Designing a minibinder against a nuclear transport factor 2 family protein

The target, a nuclear transport factor 2 family protein from Mesorhizobium: MFDAESVVTSYCRAWFDPEAEERRRLLFTSFEPQGTYIDPTVHISGAEALLQHIDQVLKARPGFWLERTTLVDVHHDFLRFGWVQRGENGFRGTDSMDMCRVSKEGKLSLVVGFFGPFRAMPNP

The starting binder, 84 residues long: ELTEEEKEEFKEEFEEEAEEFEEELEEELEEGGEEGAEKIKKKLKAVAFLKQQFENYLEADMSEEQVAAYLKDMKEMLEYLRKQ

Modelled complex:
Amino acid sequence: MFDAESVVTSYCRAWFDPEAEERRRLLFTSFEPQGTYIDPTVHISGAEALLQHIDQVLKARPGFWLERTTLVDVHHDFLRFGWVQRGENGFRGTDSMDMCRVSKEGKLSLVVGFFGPFRAMPNP
Amino acid sequence: ELTEEEKEEFKEEFEEEAEEFEEELEEELEEGGEEGAEKIKKKLKAVAFLKQQFENYLEADMSEEQVAAYLKDMKEMLEYLRKQ
């Protein structure tokens, strides 16, 4: 019954759809009302707070959007996918990834974002 | 692992560019009277948000390579905002 690709597609679109009502619908379809979002810059509890944060991000970065770079890997109730920020004039940010937990209702209950490259092993 | 000196250098690099833009916006706001003031104020809020976001990233104990990559992306976002 759970369709990981559909949930992640809806979640990702909530970050860049131009229509505020649609962003709200997409987020509440894909993310738990009491879910947690964490990335290196913020720790947010609740879908309402996350929607507000998304609005601030969009206002601060006009002309930028999120592009998925991988399909979704899933096992048990955890999933992950890659993404990159894109922008007009060909901007392509650094590859990033999200790790998420899925609730029994098929929505994201935890999203943890990692921005940028993995730490390389030091050279001898 | 970044030293405090290295973190300050990254912070200064971004903030110098951001604050130069803020100064330009402040001058434009004074010259333009009321027309266009809303757009300029929105850009000032956007710049403030980006400055806070970068500072939060520096406080998250990221590596030098990660901070350098993030700084590059943040400067591109700032430059795009300037051209709006």
């Amino acid at each position: 019954m759970f369709d990981a690709e559909s949930v992640v597609t809806s979640y990702c679109r909530a970050w860049f759809d131009p229509e505020a009502e649609e962003r709200r619908r997409l987020l509440f379809t894909s993310f738990e009302p009491q879910g947690t979002y964490i990335d290196p810059t913020v720790h947010i509890s609740g879908a309402e707070a996350l929607l507000q944060h998304i609005d601030q991000v969009l206002k601060a970065r006009p002309g930028f959007w999120l592009e998925r770079t991988t399909l979704v890997d899933v096992h048990h109730d955890f999933l992950r996918f890659g993404w990159v920020q894109r922008g007009e004039n060909g901007f392509r940010g650094t590859d990033s990834m999200d790790m998420c937990r899925v609730s029994k209702e098929g929505k994201l209950s935890l999203v943890v974002g990692f921005f940028g490259p993995f730490r390389a092993m030091p050279n001898p | 692992e970044l030293t405090e000196e290295e973190k300050e250098e990254f912070k200064e690099e971004f903030e110098e560019e951001a604050e130069e833009f803020e100064e330009e916006l402040e001058e434009e706001l004074e010259e333009g009277g009321e027309e266009g003031a809303e757009k300029i104020k929105k850009k000032l809020k956007a710049v403030a948000f980006l400055k806070q976001q970068f500072e939060n990233y520096l406080e998250a104990d990221m590596s030098e390579e990660q901070v350098a990559a993030y700084l590059k992306d943040m400067k591109e976002m700032l430059e795009y905002l300037r051209k709006q």

The target's site includes a helical stretch from His53 to Ala60, strand residues Phe64, Gln85 and Phe115, and loops bearing Pro40, Thr41, Arg61, Pro62, Phe91, Thr94, Pro117 and Arg119. The binder meets it mainly with its second and third helices. All structures and outcomes here come from computed predictions of the interface, not from measurements.

1. Is predicted binding preserved, improved or reduced following Y57P and D73Y? Greatly reduced. In the starting binder, Tyr57 rests against target Pro40, Thr41 and Phe115, and Asp73 hydrogen-bonds to target Thr94. The mutant cannot be placed reliably. Proline may disrupt the second helix, or tyrosine may crowd the interface.

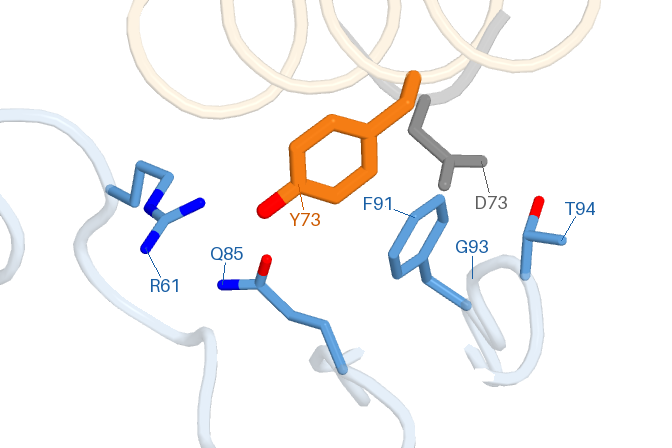
D73Y laid onto the earlier pose, with the old side chain gray, the new one orange, and target residues including Phe91 and Thr94 blue. Here and below, any dashes link polar atoms that lie close in one sampled model; a bond that most other predictions lack is treated as absent in the text.

2. What happens to modelled binding when the binder carries F49L and E65V? It deteriorates. Binder Leu49 keeps the phenylalanine's contacts with target Gln56 and Ala60 but misses Val57, while Val65 only grazes target Pro117, where the glutamate packed. Thinner packing at either spot could be responsible.

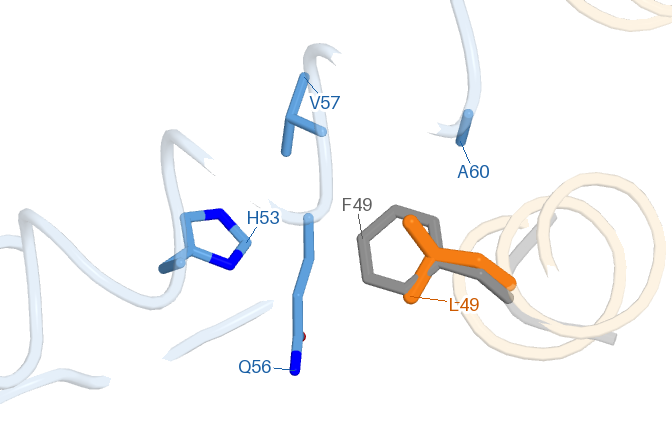
F49L beside target His53, Gln56, Val57 and Ala60.

3. Do E76F and M77Q give better predicted affinity than the best design so far? No, far poorer affinity. Binder Glu76 originally lies against target Phe91, and Met77 against target Arg61 and Phe64. With no dependable pose for the mutant, excess bulk at 76 and polarity at 77 are only possible explanations.

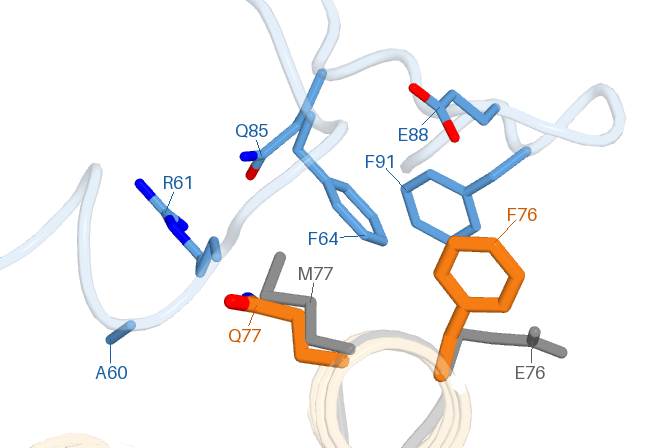
M77Q and E76F laid onto the earlier pose, near target Arg61, Phe64 and Phe91.

4. Would ordering D61A with L81I give me a better binder? No, an equivalent one is predicted. Binder position 61 makes no lasting contact either way. Ile81 trades the leucine's contact with target Pro62 for a light touch on Ala60, suggesting some tolerance for another hydrophobic side chain.

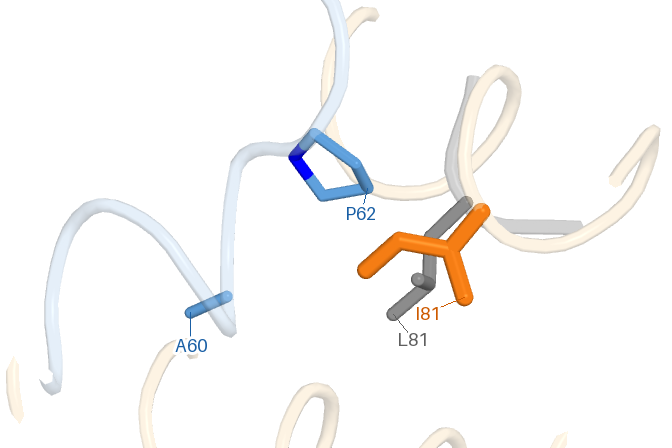
L81I beside target Ala60 and Pro62.

5. Are A46Y and Q84R expected to enhance or reduce affinity? They are expected to reduce it sharply. Binder Ala46 sits against target Ala60 and Gln84 skims target Pro62, but the mutant has no trustworthy pose. There may be too little room for a ring at 46, though that edit is not tested alone.

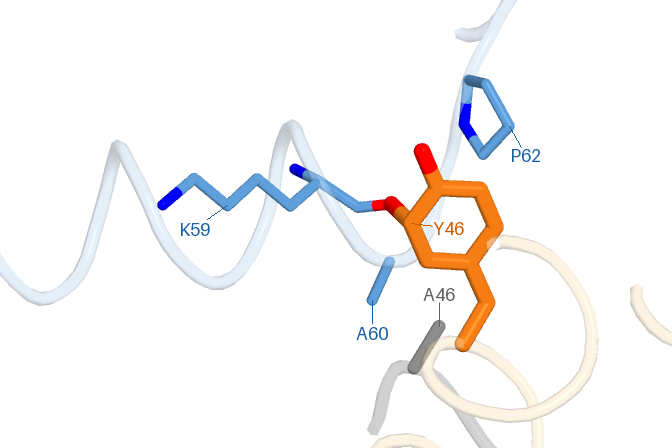
A46Y near target Lys59, Ala60 and Pro62.

6. Is the mutant with F49I and Q53E worth synthesizing for tighter binding? Probably not; predicted binding looks unchanged. Binder position 49 loses target Val57, while position 53 exchanges packing against target Thr41 for a salt bridge with Arg61. The new charge pair may offset the lost packing.

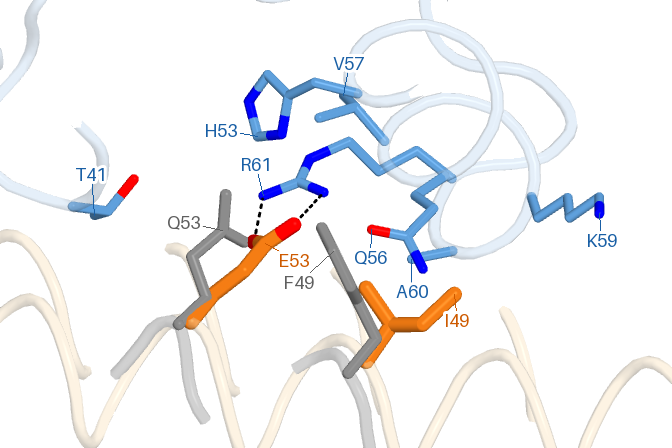
F49I and Q53E near target Thr41, Val57 and Arg61.

7. Do Y57Q and Q84R preserve, improve or reduce computed binding? They reduce it greatly. Binder Gln57 only brushes target Pro40, Thr41 and Phe115, which the tyrosine covered, while Arg84 settles against target Pro62. That first, largely nonpolar patch plausibly prefers a ring, but Q84R also appears in mutant 5 and could share the blame.

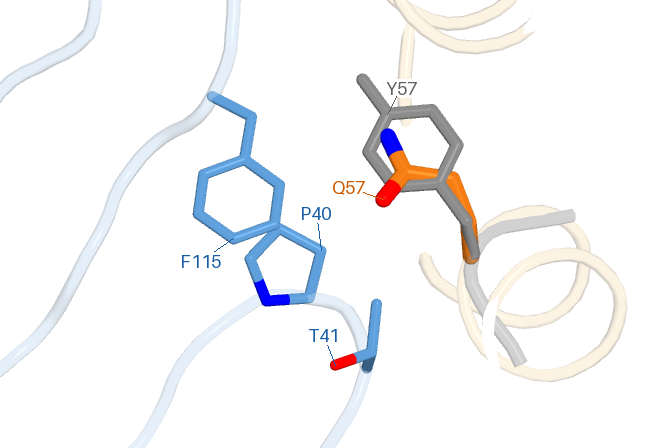
Y57Q beside target Pro40, Thr41 and Phe115.

8. What happens to predicted binding with E65L and A69D? It deteriorates badly. Binder position 65 lets go of target Pro117, as does binder Gln66, which loses its hydrogen bond to that backbone. Binder Asp69 presses on target Thr94, which the alanine hardly reached, perhaps burying a charge at a cost.

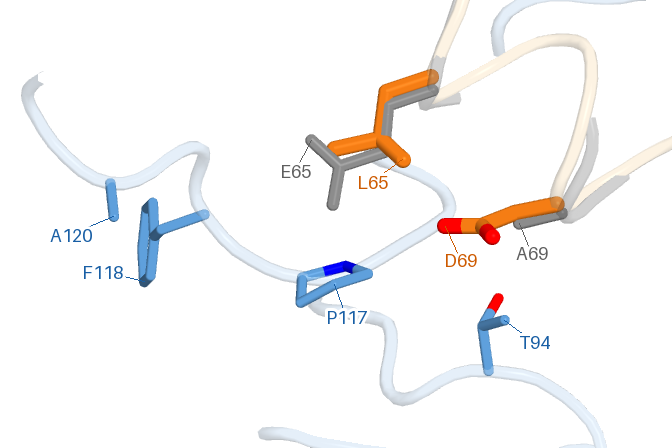
A69D and E65L near target Thr94 and Pro117.

9. Do D61E and S63R give better computed affinity than the best design so far? No, poorer affinity. Binder position 61 stays out of contact. Like the serine before it, binder Arg63 touches target Arg119, but now two positive charges meet. Repulsion could explain why neighboring contacts with target Pro117 disappear.

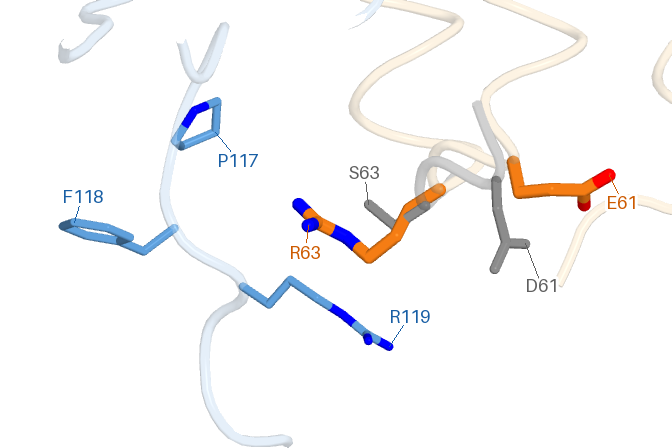
S63R and D61E near target Pro117, Phe118 and Arg119.

10. Would ordering F49L with Y80H give me a better binder? No, a worse one is predicted. Binder Leu49 leaves target Gln56 and Val57, touching Lys59 and Ala60. Binder His80 gives up the tyrosine's contacts with target Pro62 and Gly63 for Asn89 and Phe91. Both F49L mutants fare worse, which casts suspicion on the leucine without isolating it.

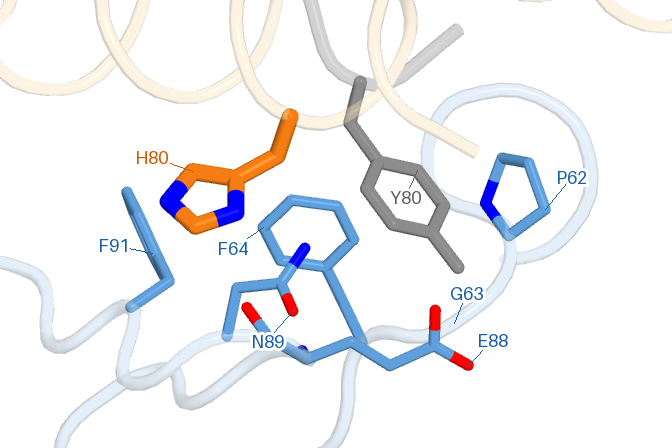
Y80H among target Pro62, Phe64, Glu88, Asn89 and Phe91.

11. Are D73E and E76A expected to enhance or reduce affinity? They are expected to enhance it, and both are carried forward. Binder Glu73 loses the aspartate's hydrogen bonds to target Thr94 but adds packing against Gln85 and Gly93. Binder Ala76 meets target Phe64 as well as Phe91, and binder Tyr70 gains a hydrogen bond to target Arg61. A longer reach at 73 and a small nonpolar group at 76 may suit this aromatic patch.

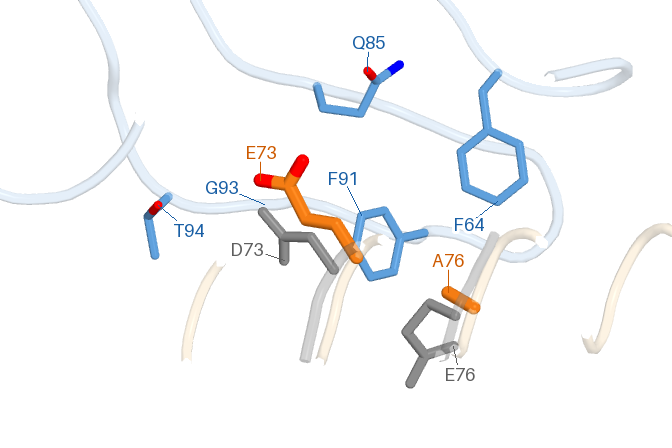
D73E and E76A near target Phe64, Gln85, Phe91 and Thr94.

12. Is the mutant with K42E and M77F worth synthesizing for tighter binding? Probably not; modelled binding looks unchanged, so the pair is set aside. Binder position 42 remains without a steady partner, and Phe77 covers target Arg61, Phe64 and Gln85 just as the methionine does. Either large hydrophobic residue seems to fit.

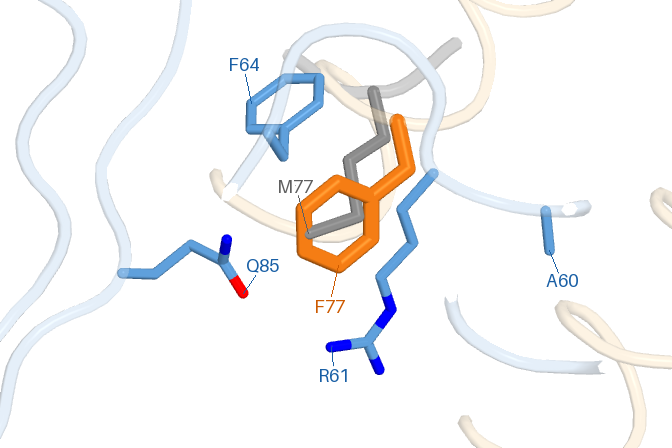
M77F beside target Arg61, Phe64 and Gln85.

13. Is predicted binding preserved, improved or reduced following M77F and Y80A? Improved, and both edits join the best design so far. Binder Phe77 again keeps the methionine's partners. Ala80 sheds the tyrosine's contacts with target Gly63 and Glu88 but retains Pro62 and Phe64, and binder Leu81 now reaches target Ala60. Since M77F brings no gain in mutant 12, trimming position 80 may help the ring and its helix settle, although Y80A is not tested alone.

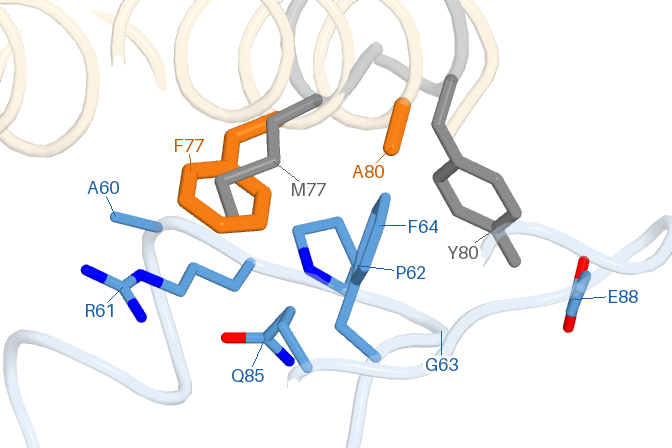
M77F and Y80A near target Arg61, Pro62, Phe64 and Glu88.

14. What happens to computed binding when the binder carries K42E and A46S? It stays about level, and neither edit is kept. Binder position 42, previously unpartnered, forms a salt bridge with target Lys59, to no evident benefit. Binder Ser46 rests on target Ala60 as the alanine does, presumably because it is nearly as small.

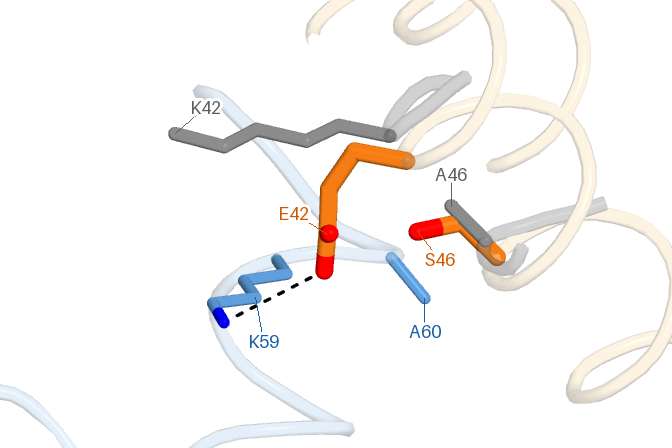
A46S and K42E beside target Lys59 and Ala60.

15. Do E26R and K75L give better predicted affinity than the best design so far? No, about equal affinity. Neither position holds a steady contact before or after. A salt bridge appears between binder Asp61 and target Arg119 without shifting the outcome.

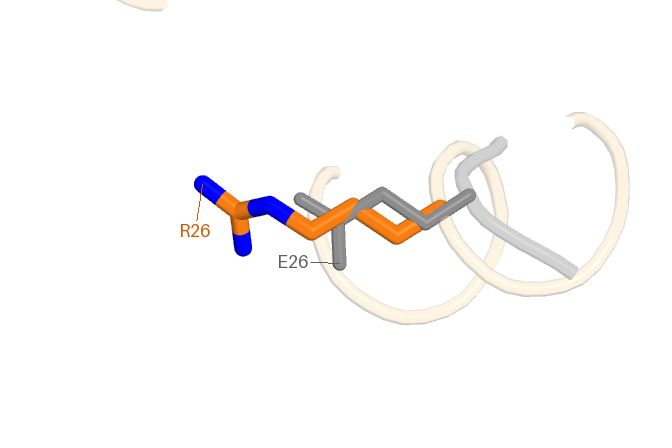
E26R, with no target residue near enough to draw.

16. Would ordering E8K with A46S give me a better binder? No, an equivalent one is expected. Binder position 8 stays off the interface, and Ser46 again preserves contact with target Ala60. Binder Glu1 loses its salt bridge to target Arg119 at no apparent cost.

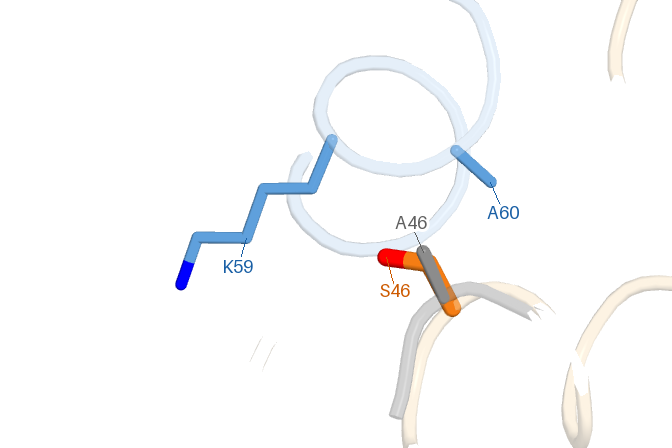
A46S beside target Lys59 and Ala60.

17. Are E1L and L81N expected to enhance or reduce affinity? They are expected to reduce it. Binder Leu1 abandons the glutamate's partner, target Arg119, and binder Asn81 swaps packing against target Ala60 and Pro62 for a hydrogen bond to the backbone of Asn89. The whole pose shifts. Mutant 16 tolerates losing the salt bridge, so lost packing at either end of the binder seems the likelier cause.

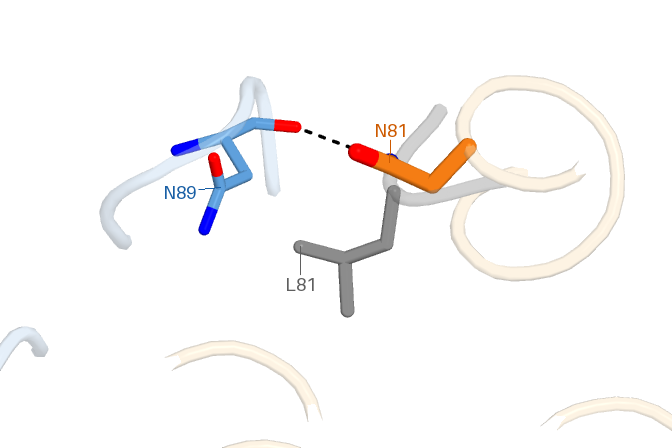
L81N near target Asn89, with the old binder laid onto the new pose.

The best design overall is mutant 13, which carries D73E, E76A, M77F and Y80A. Its interface is modelled with confidence, and it is predicted to bind far better than the starting design.

Its sequence: ELTEEEKEEFKEEFEEEAEEFEEELEEELEEGGEEGAEKIKKKLKAVAFLKQQFENYLEADMSEEQVAAYLKEMKAFLEALRKQ

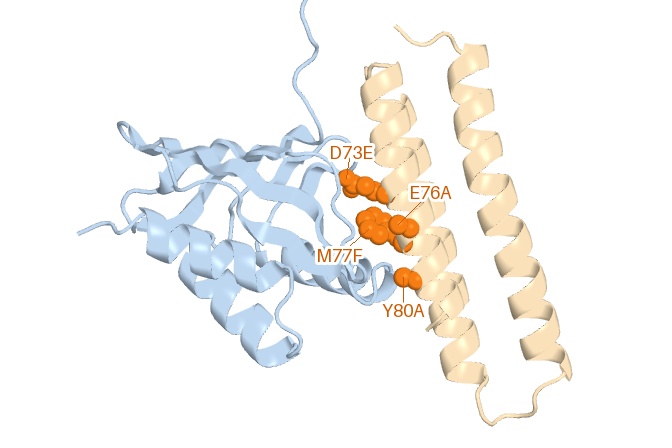
The final complex, with the target pale blue, the binder pale orange and the side chains changed from the start as orange spheres.

What does this target want from a binder? Because the edits come in pairs, preferences at single positions are inferences. On the binder's third helix, the predictions favor a large hydrophobic residue at 77 against target Arg61, Phe64 and Gln85, flanked by alanines at 76 and 80. They also favor glutamate at 73 beside target Phe91, and a hydrophobic residue at 81 near target Ala60 and Pro62. On the second helix, they favor keeping a small residue at 46 and Phe49 against the target's helix, and Tyr57 over target Pro40, Thr41 and Phe115.

The predictions disfavor mutants with bulky rings at binder positions 46, 73 or 76, polar amides at 57, 77 or 81, proline at 57, leucine at 49, aliphatic residues at 65, aspartate at 69, or a positive charge facing target Arg119. Close packing appears to matter more than extra salt bridges at the rim.